# Ranking nanobody variants against a Thalassospira polysaccharide deacetylase

The target is a polysaccharide deacetylase from Thalassospira.

Target sequence: MGTWDDLRAELDCWAQSDKHATMWWRDDDAVSPTPQLEEILSCERSYHVPLALAVIPGKVEIDLVERLVETLDTRVLQHGWRHENHAPADRKKQELDDVRSTESVLADVQSGFDVLTARFASRFLPVMVPPWNRIAPGVMAGLPDIGLRGVSTFGARTQPCPVPGLLQVNTHIDVIDWRGTRGFVGEAACLDAMIAHLHQRRTGAVDEDETTGLLTHHLVHDVPTTAFLHDLFSFEHSALNWQAIAGVFPWQ

Starting nanobody, numbered sequentially along its chain: EVQLVESGGGVVQPGGSLRLSCAASGFTLSNYKMYWYRQAAGIERELIASISPRGLTYYADSVKGRFTISRDNSENTMYLQMNSLRAEDTGLYYCVKLDFFPGFFVPLPLVWGQGTLVTVSS

Here is the predicted structure of the unmutated complex.
Amino acid sequence: MGTWDDLRAELDCWAQSDKHATMWWRDDDAVSPTPQLEEILSCERSYHVPLALAVIPGKVEIDLVERLVETLDTRVLQHGWRHENHAPADRKKQELDDVRSTESVLADVQSGFDVLTARFASRFLPVMVPPWNRIAPGVMAGLPDIGLRGVSTFGARTQPCPVPGLLQVNTHIDVIDWRGTRGFVGEAACLDAMIAHLHQRRTGAVDEDETTGLLTHHLVHDVPTTAFLHDLFSFEHSALNWQAIAGVFPWQ
Amino acid sequence: EVQLVESGGGVVQPGGSLRLSCAASGFTLSNYKMYWYRQAAGIERELIASISPRGLTYYADSVKGRFTISRDNSENTMYLQMNSLRAEDTGLYYCVKLDFFPGFFVPLPLVWGQGTLVTVSS
Repeated sequence: MGTWDDLRAELDCWAQSDKHATMWWRDDDAVSPTPQLEEILSCERSYHVPLALAVIPGKVEIDLVERLVETLDTRVLQHGWRHENHAPADRKKQELDDVRSTESVLADVQSGFDVLTARFASRFLPVMVPPWNRIAPGVMAGLPDIGLRGVSTFGARTQPCPVPGLLQVNTHIDVIDWRGTRGFVGEAACLDAMIAHLHQRRTGAVDEDETTGLLTHHLVHDVPTTAFLHDLFSFEHSALNWQAIAGVFPWQ
Repeated sequence: EVQLVESGGGVVQPGGSLRLSCAASGFTLSNYKMYWYRQAAGIERELIASISPRGLTYYADSVKGRFTISRDNSENTMYLQMNSLRAEDTGLYYCVKLDFFPGFFVPLPLVWGQGTLVTVSS
């Protein structure tokens, strides 16, 4: 089971190869400056770990816009439109679905893109984070027309560009035990997931260039989750590099 | 050189109509996401409408049903048809371009025209 010593051993291998084990941090479901949001914003400030917030554009409040002006460099990604389930009851939840017409779903996406462009300006990066990490292929194909240039879901990517003009960079560590307790998934599980993707990148089992992503959900965090985040963000190693969010999606 | 030149603003009575034009030069307008923004005195700029390269449109709730964005690719010109005008529609109207090609990522700089003034008054 994953330990901090195991993480250090993996990072030592990265250092021996004169490479940086790049990491990034995505947190989902932001709409307003709640106490739970303030906790993760304090981590960005205290530990200088760049934060990407997937903001729900159809629910975003003006108070969030005003609050993020005061952050070091918190960036905004697009979290669907209103985070509404459009999948039938017998399927996994999905907002960006294949049941409604593709044009209807893309109209929602465009509404969200335009709202975030207007409200957040340069803090908004044109990256879609589909609610529930699911998106119909036809909808994904339409994202570049709207102005989106990135997509982020979950698990090691199989290719960097799932459609022309759209760069995929996912998350790989989820701190929440969604199918179990709905609390903290556990330190060993988080470290195992982090070590696994880093190891697979280093050995060529997955795309080496996909930055390893931490996924959090500030509204669901419990005390053990918060404690783990403090331990992780304070952990130091010469090979470990928490990337600025603009650098996670490096278009040329 | 990229240029966006708005025209068609003027004074109109409540309930009236105006058609704004945005003549684009230095680029092919239909290849880019384009916007209309407006700004009333003392207020921040408001996004009111957009059109994607494929022609997908968006409207702010404040103008939906009254305003129509369109373009004429042969004239490299974008339009805003404004019907049922109200006093609160008074402001400076800007044509705006989202400045990047598909497949390239640049921080989202908007390229702004100089604006055309619309005054709705009795």

Every binding outcome here comes from scoring the interface of a predicted structure, so neither structures nor outcomes are measured.

## Step 1: P53R

In the binder's CDR2 loop, P53 rests against target D145. What happens when it becomes arginine?

Prediction: The change is predicted to be very harmful, and the starting design stays. The variant cannot be placed reliably on the target. Although arginine could pair with aspartate, the compact, rigid proline may be needed to shape this turn.

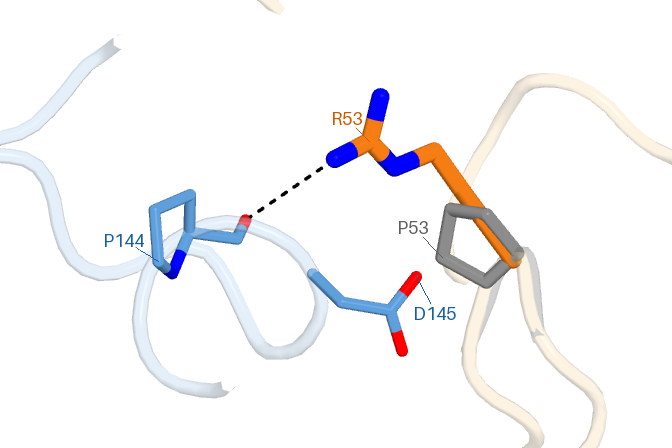
P53R beside target P144 and D145, with the old side chain in gray, the new one in orange and target residues in blue. Only one of the repeated predictions is pictured each time, with dashes for its possible hydrogen bonds; the discussion ignores those that don't recur across predictions.

## Step 2: T57L and L108I

Binder T57 in CDR2 hydrogen-bonds through its backbone to target Q110, while L108 in CDR3 touches target F124. How do leucine at 57 and isoleucine at 108 fare together?

Prediction: The pair is superior by the score, and both changes are carried forward. L57 keeps the backbone bond, and I108 contacts target F113 and P126 as well as F124. Isoleucine may fit this nonpolar patch better, though this step alone cannot separate the two changes.

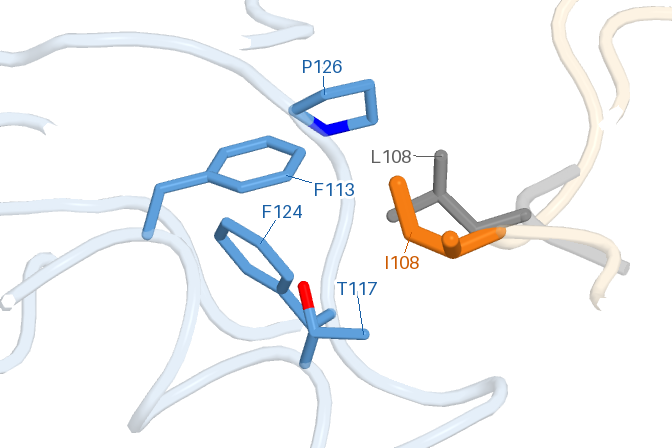
L108I with target F113, T117, F124 and P126.

## Step 3: P109R

Binder P109 in CDR3 makes no lasting contact with the target. Does arginine here make a difference?

Prediction: Predicted affinity is higher, and R109 joins the best design so far. The arginine has no consistent target partner either, so contacts do not explain the gain.

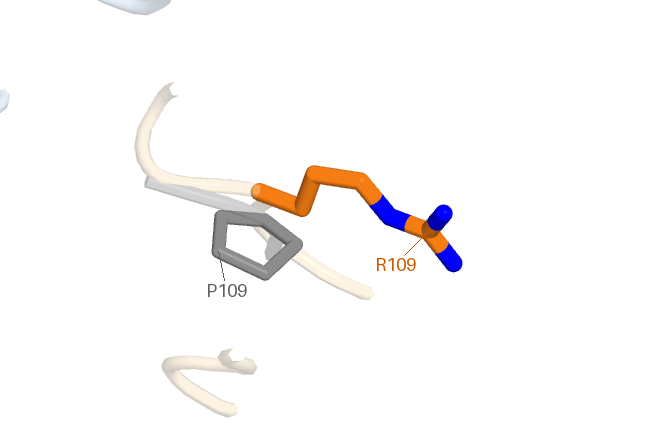
P109R, with no target residue near enough to draw.

## Step 4: L57T

The backbone of binder L57 in CDR2 bonds to target Q110. What follows from returning this position to threonine?

Prediction: The change is predicted to be harmless but brings no gain, so L57 stays. T57 only grazes target Q110. Since either side chain serves about equally well, L108I probably supplies the benefit in step 2.

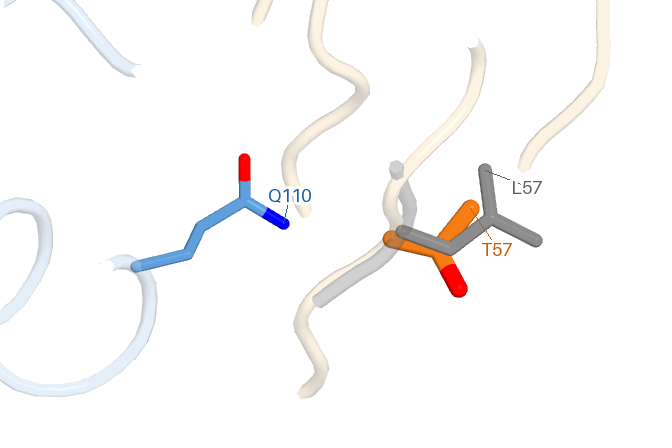
L57T next to target Q110.

## Step 5: R54T

In the best design so far, CDR2 residue R54 lies against target D145, forming a backbone hydrogen bond and a salt bridge. How does a small, neutral threonine compare?

Prediction: Predicted binding is about the same, and R54 is retained. T54 keeps the packing and backbone bond, and trades the salt bridge for another hydrogen bond to target D145. A positive charge seems optional here.

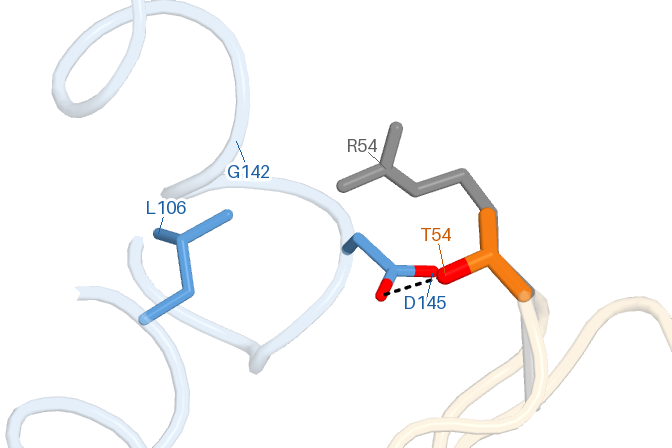
R54T with target L106, G142 and D145.

## Step 6: R54K

Lysine shares the charge that binder R54 presents to target D145, but ends in a smaller group. What does it do at this position?

Prediction: Expected affinity is essentially unchanged, and the design keeps R54. K54 holds the backbone bond and packing with target D145 without a salt bridge. All three residues tried here share those two contacts, which may be why they rank alike.

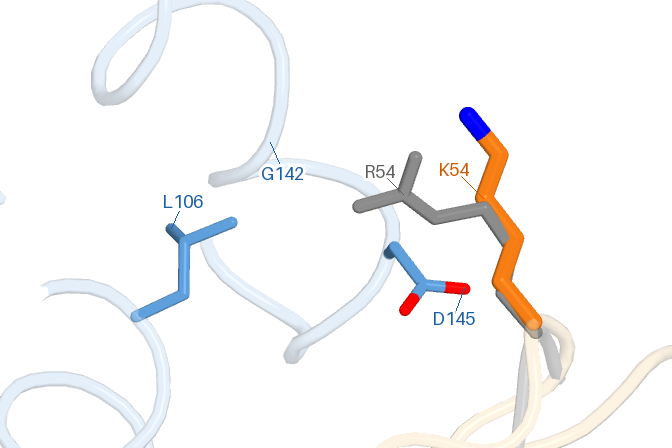
R54K near target L106, G142 and D145.

## Step 7: Y58I and L98T

Binder Y58 in CDR2 lies across Q110, S111 and D114 on a target helix, and L98 in CDR3 meets target F113. What if they become isoleucine and threonine?

Prediction: The variant is far inferior by the score and is set aside. No dependable binding arrangement emerges. Isoleucine lacks tyrosine's broad ring, and threonine is shorter and more polar than leucine, so lost packing at either site could be responsible.

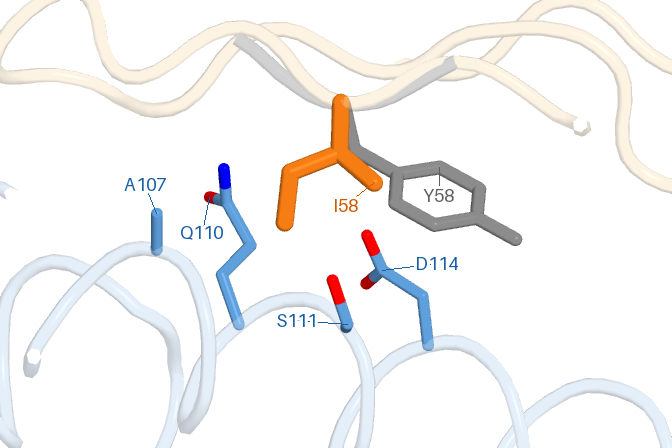
Y58I, overlaid on the earlier design's pose, with target A107, Q110, S111 and D114.

## Step 8: S50H and L56Q

In CDR2, binder S50 hydrogen-bonds to target D114. Binder L56 nestles against target L106, Q110 and I146, with a backbone bond to Q110. How do histidine at 50 and glutamine at 56 perform?

Prediction: Together they are expected to reduce affinity sharply, and neither is kept. The binder's position becomes uncertain. Histidine may crowd a space suited to serine, and glutamine puts a polar amide against nonpolar side chains, but their separate effects are unknown.

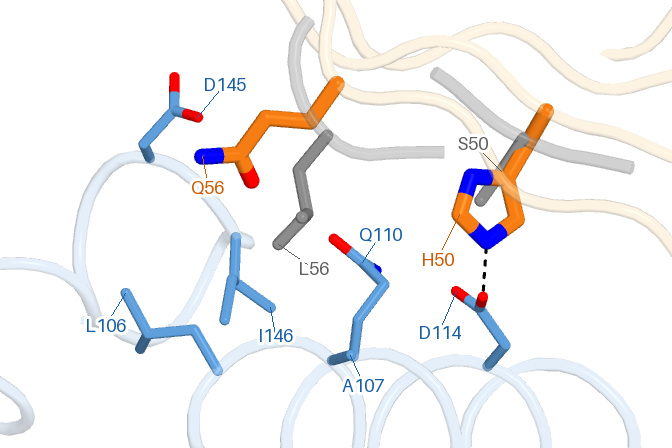
L56Q and S50H with target L106, A107, Q110, D114, D145 and I146.

## Step 9: S52Q and F105L

Binder S52 in CDR2 touches and hydrogen-bonds to target D145, while F105 in CDR3 contacts target V127, R149, F249 and W251. What comes of glutamine at 52 with leucine at 105?

Prediction: Predicted binding is much weaker, so the best design so far stands. The modelled complex is too uncertain to assign contacts. Glutamine may be too long for serine's bonding geometry, leucine may cover less surface than the aromatic ring, or both.

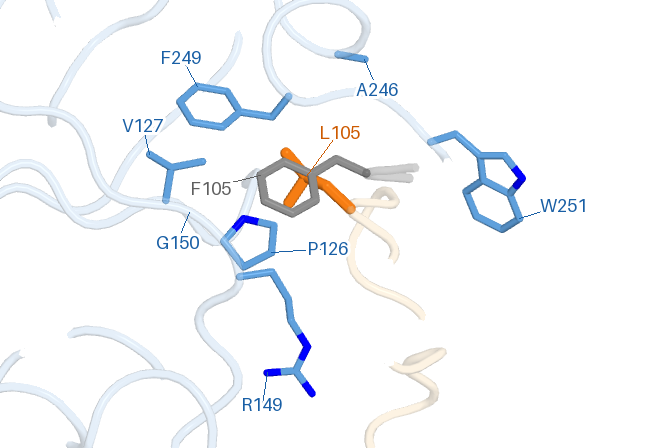
F105L among target P126, V127, R149, G150, A246, F249 and W251.

## Step 10: L56S

Binder L56 sits against target L106, Q110 and I146 and bonds to Q110 through its backbone. What does serine do here as the only change?

Prediction: Predicted affinity is far lower, and L56 stays. S56 merely brushes target Q110 and D145, and binder K33 loses its hydrogen bond to Q110. Leucine's nonpolar bulk appears to seat CDR2 on the target, which would also fit step 8.

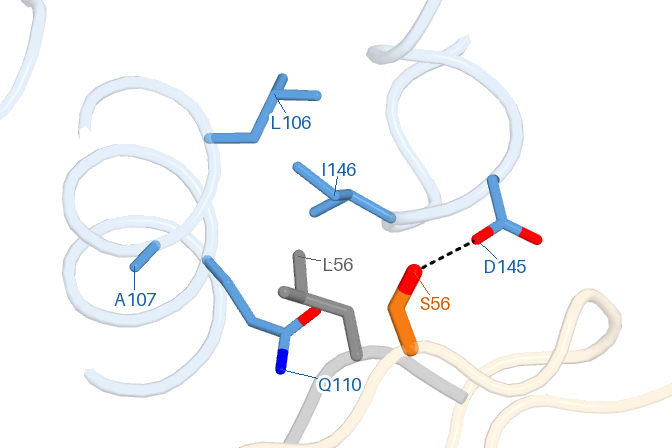
L56S with target L106, A107, Q110, D145 and I146.

## Step 11: P107I

In CDR3, binder P107 touches target S122. How does isoleucine compare?

Prediction: This change is expected to enhance affinity and is carried forward. I107 contacts target L125, P126 and W251. Binder F100 and P102 also reach target W251, and binder Y37 meets target A118, while binder F105 lets go of target V127, R149 and F249. The gain may come from added nonpolar packing, from the loop settling differently without proline, or both.

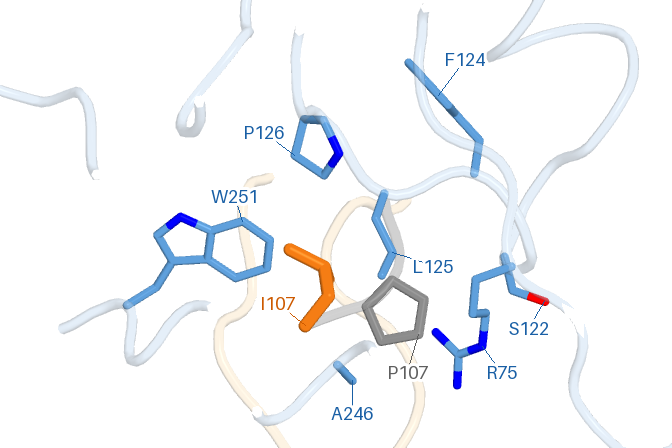
P107I with target R75, S122, F124, L125, P126, A246 and W251.

## Step 12: S52K and F100Q

Binder S52 hydrogen-bonds to target D145, and F100 in CDR3 now lies against target P126, R149 and W251. What is the effect of lysine at 52 and glutamine at 100?

Prediction: The combination is predicted to be severely harmful and is dropped. It yields no trustworthy placement on the target. Lysine may be too long despite its complementary charge, and glutamine gives up an aromatic surface; either could account for the loss.

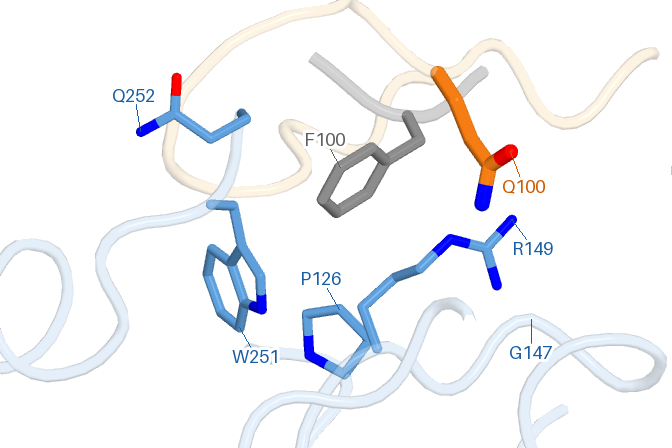
F100Q, overlaid on the earlier design's pose, with target P126, G147, R149, W251 and Q252.

## Step 13: F101A

Binder F101 in CDR3 has no persistent contact with the target. What happens when it is trimmed to alanine?

Prediction: Predicted binding is stronger, and A101 is kept. It has no steady partner either, but contacts shift around it. Binder K33, L47 and F105 pick up target F113, A118 and R149, respectively. Binder F100 and P102 leave target W251, and F105 loses a backbone bond to target R75. The benefit is probably indirect, perhaps through loop shape.

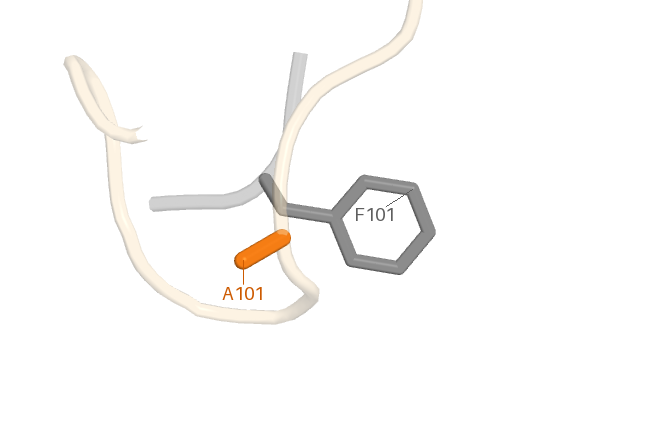
F101A, with no target residue within drawing distance.

## Step 14: I107G

In the best design so far, CDR3 residue I107 rests on target A246. How does glycine fare in its place?

Prediction: By the score, glycine is greatly inferior, so I107 remains. G107 makes only glancing contact with target F124 and L125. Binder V106 loses target L125 and A246, and binder L47 loses target A118, although binder F100 gains target P126. Removing the side chain and freeing the backbone probably loosens this stretch of CDR3.

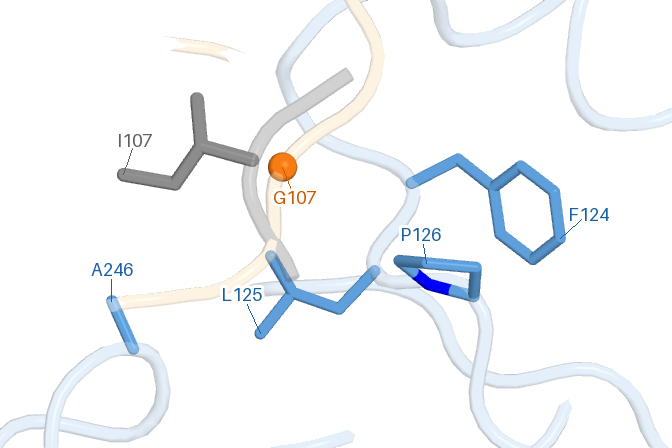
I107G with target F124, L125, P126 and A246.

## Step 15: S52R and Y58V

Within CDR2, binder S52 bonds to target D145, and binder Y58 covers target Q110, S111 and D114. What do arginine at 52 and valine at 58 bring?

Prediction: Predicted affinity is lower, and neither change is adopted. R52 forms a salt bridge with target D145 and also touches Q110 and I146, while V58 keeps target Q110 and S111 but misses D114. Binder S50 gains a hydrogen bond to target Q110 as binder K33 loses its own. Binder K33 and L47 also part from target F113 and A118, respectively. The new salt bridge apparently cannot offset these losses, though neither change can be blamed alone.

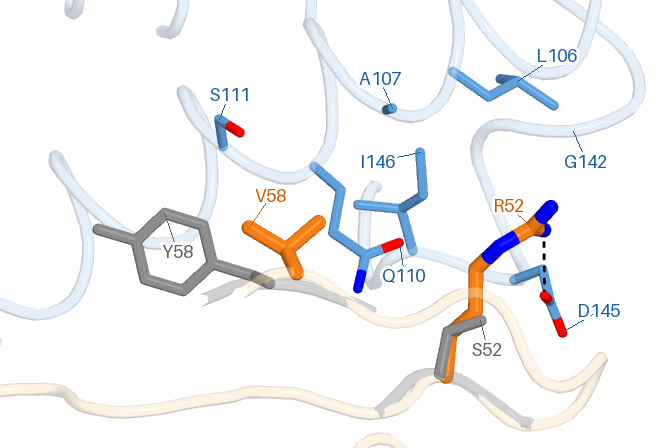
S52R and Y58V with target L106, A107, Q110, S111, G142, D145 and I146.

## The final design

The best design overall is the one from step 13. It carries T57L, F101A, P107I, L108I and P109R, is far superior to the start by the score, and has a confidently predicted interface.

Final sequence: EVQLVESGGGVVQPGGSLRLSCAASGFTLSNYKMYWYRQAAGIERELIASISPRGLLYYADSVKGRFTISRDNSENTMYLQMNSLRAEDTGLYYCVKLDFAPGFFVIIRLVWGQGTLVTVSS

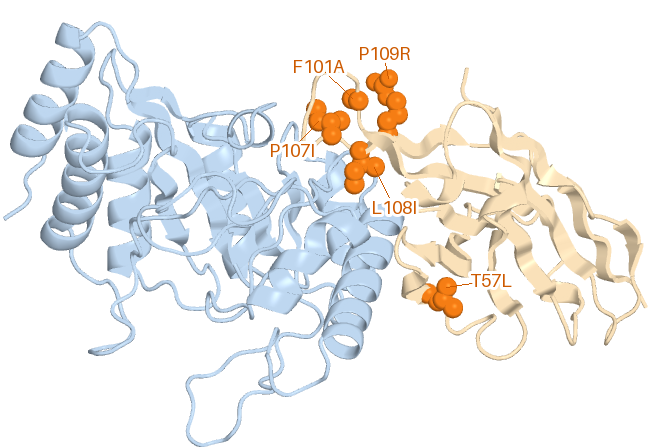
The whole final complex, with the target in pale blue, the binder in pale orange and side chains that differ from the start as orange spheres.

## What this target wants from a binder

The predictions favor polar partners for two target aspartates. Target D114 takes a salt bridge from binder K33 and hydrogen bonds from Y35 and S50. Target D145 is held by binder S52, P53 and the backbone at 54, where arginine, lysine and threonine serve about equally.

Around these bonds, they favor a nonpolar leucine at binder 56 against target L106 and I146. In CDR3, they favor isoleucine at 107 and probably 108, which together with binder V106 cover target F124, L125, P126, A246 and F249. Alanine at binder 101 and arginine at 109 are predicted to be helpful without steady target contacts.

The clearest changes to avoid are P53R, L56S and I107G. The predictions also lean against enlarging binder S50 or S52, and against giving up the aromatic or nonpolar packing of binder Y58, L98, F100 and F105, although that evidence comes only from paired changes.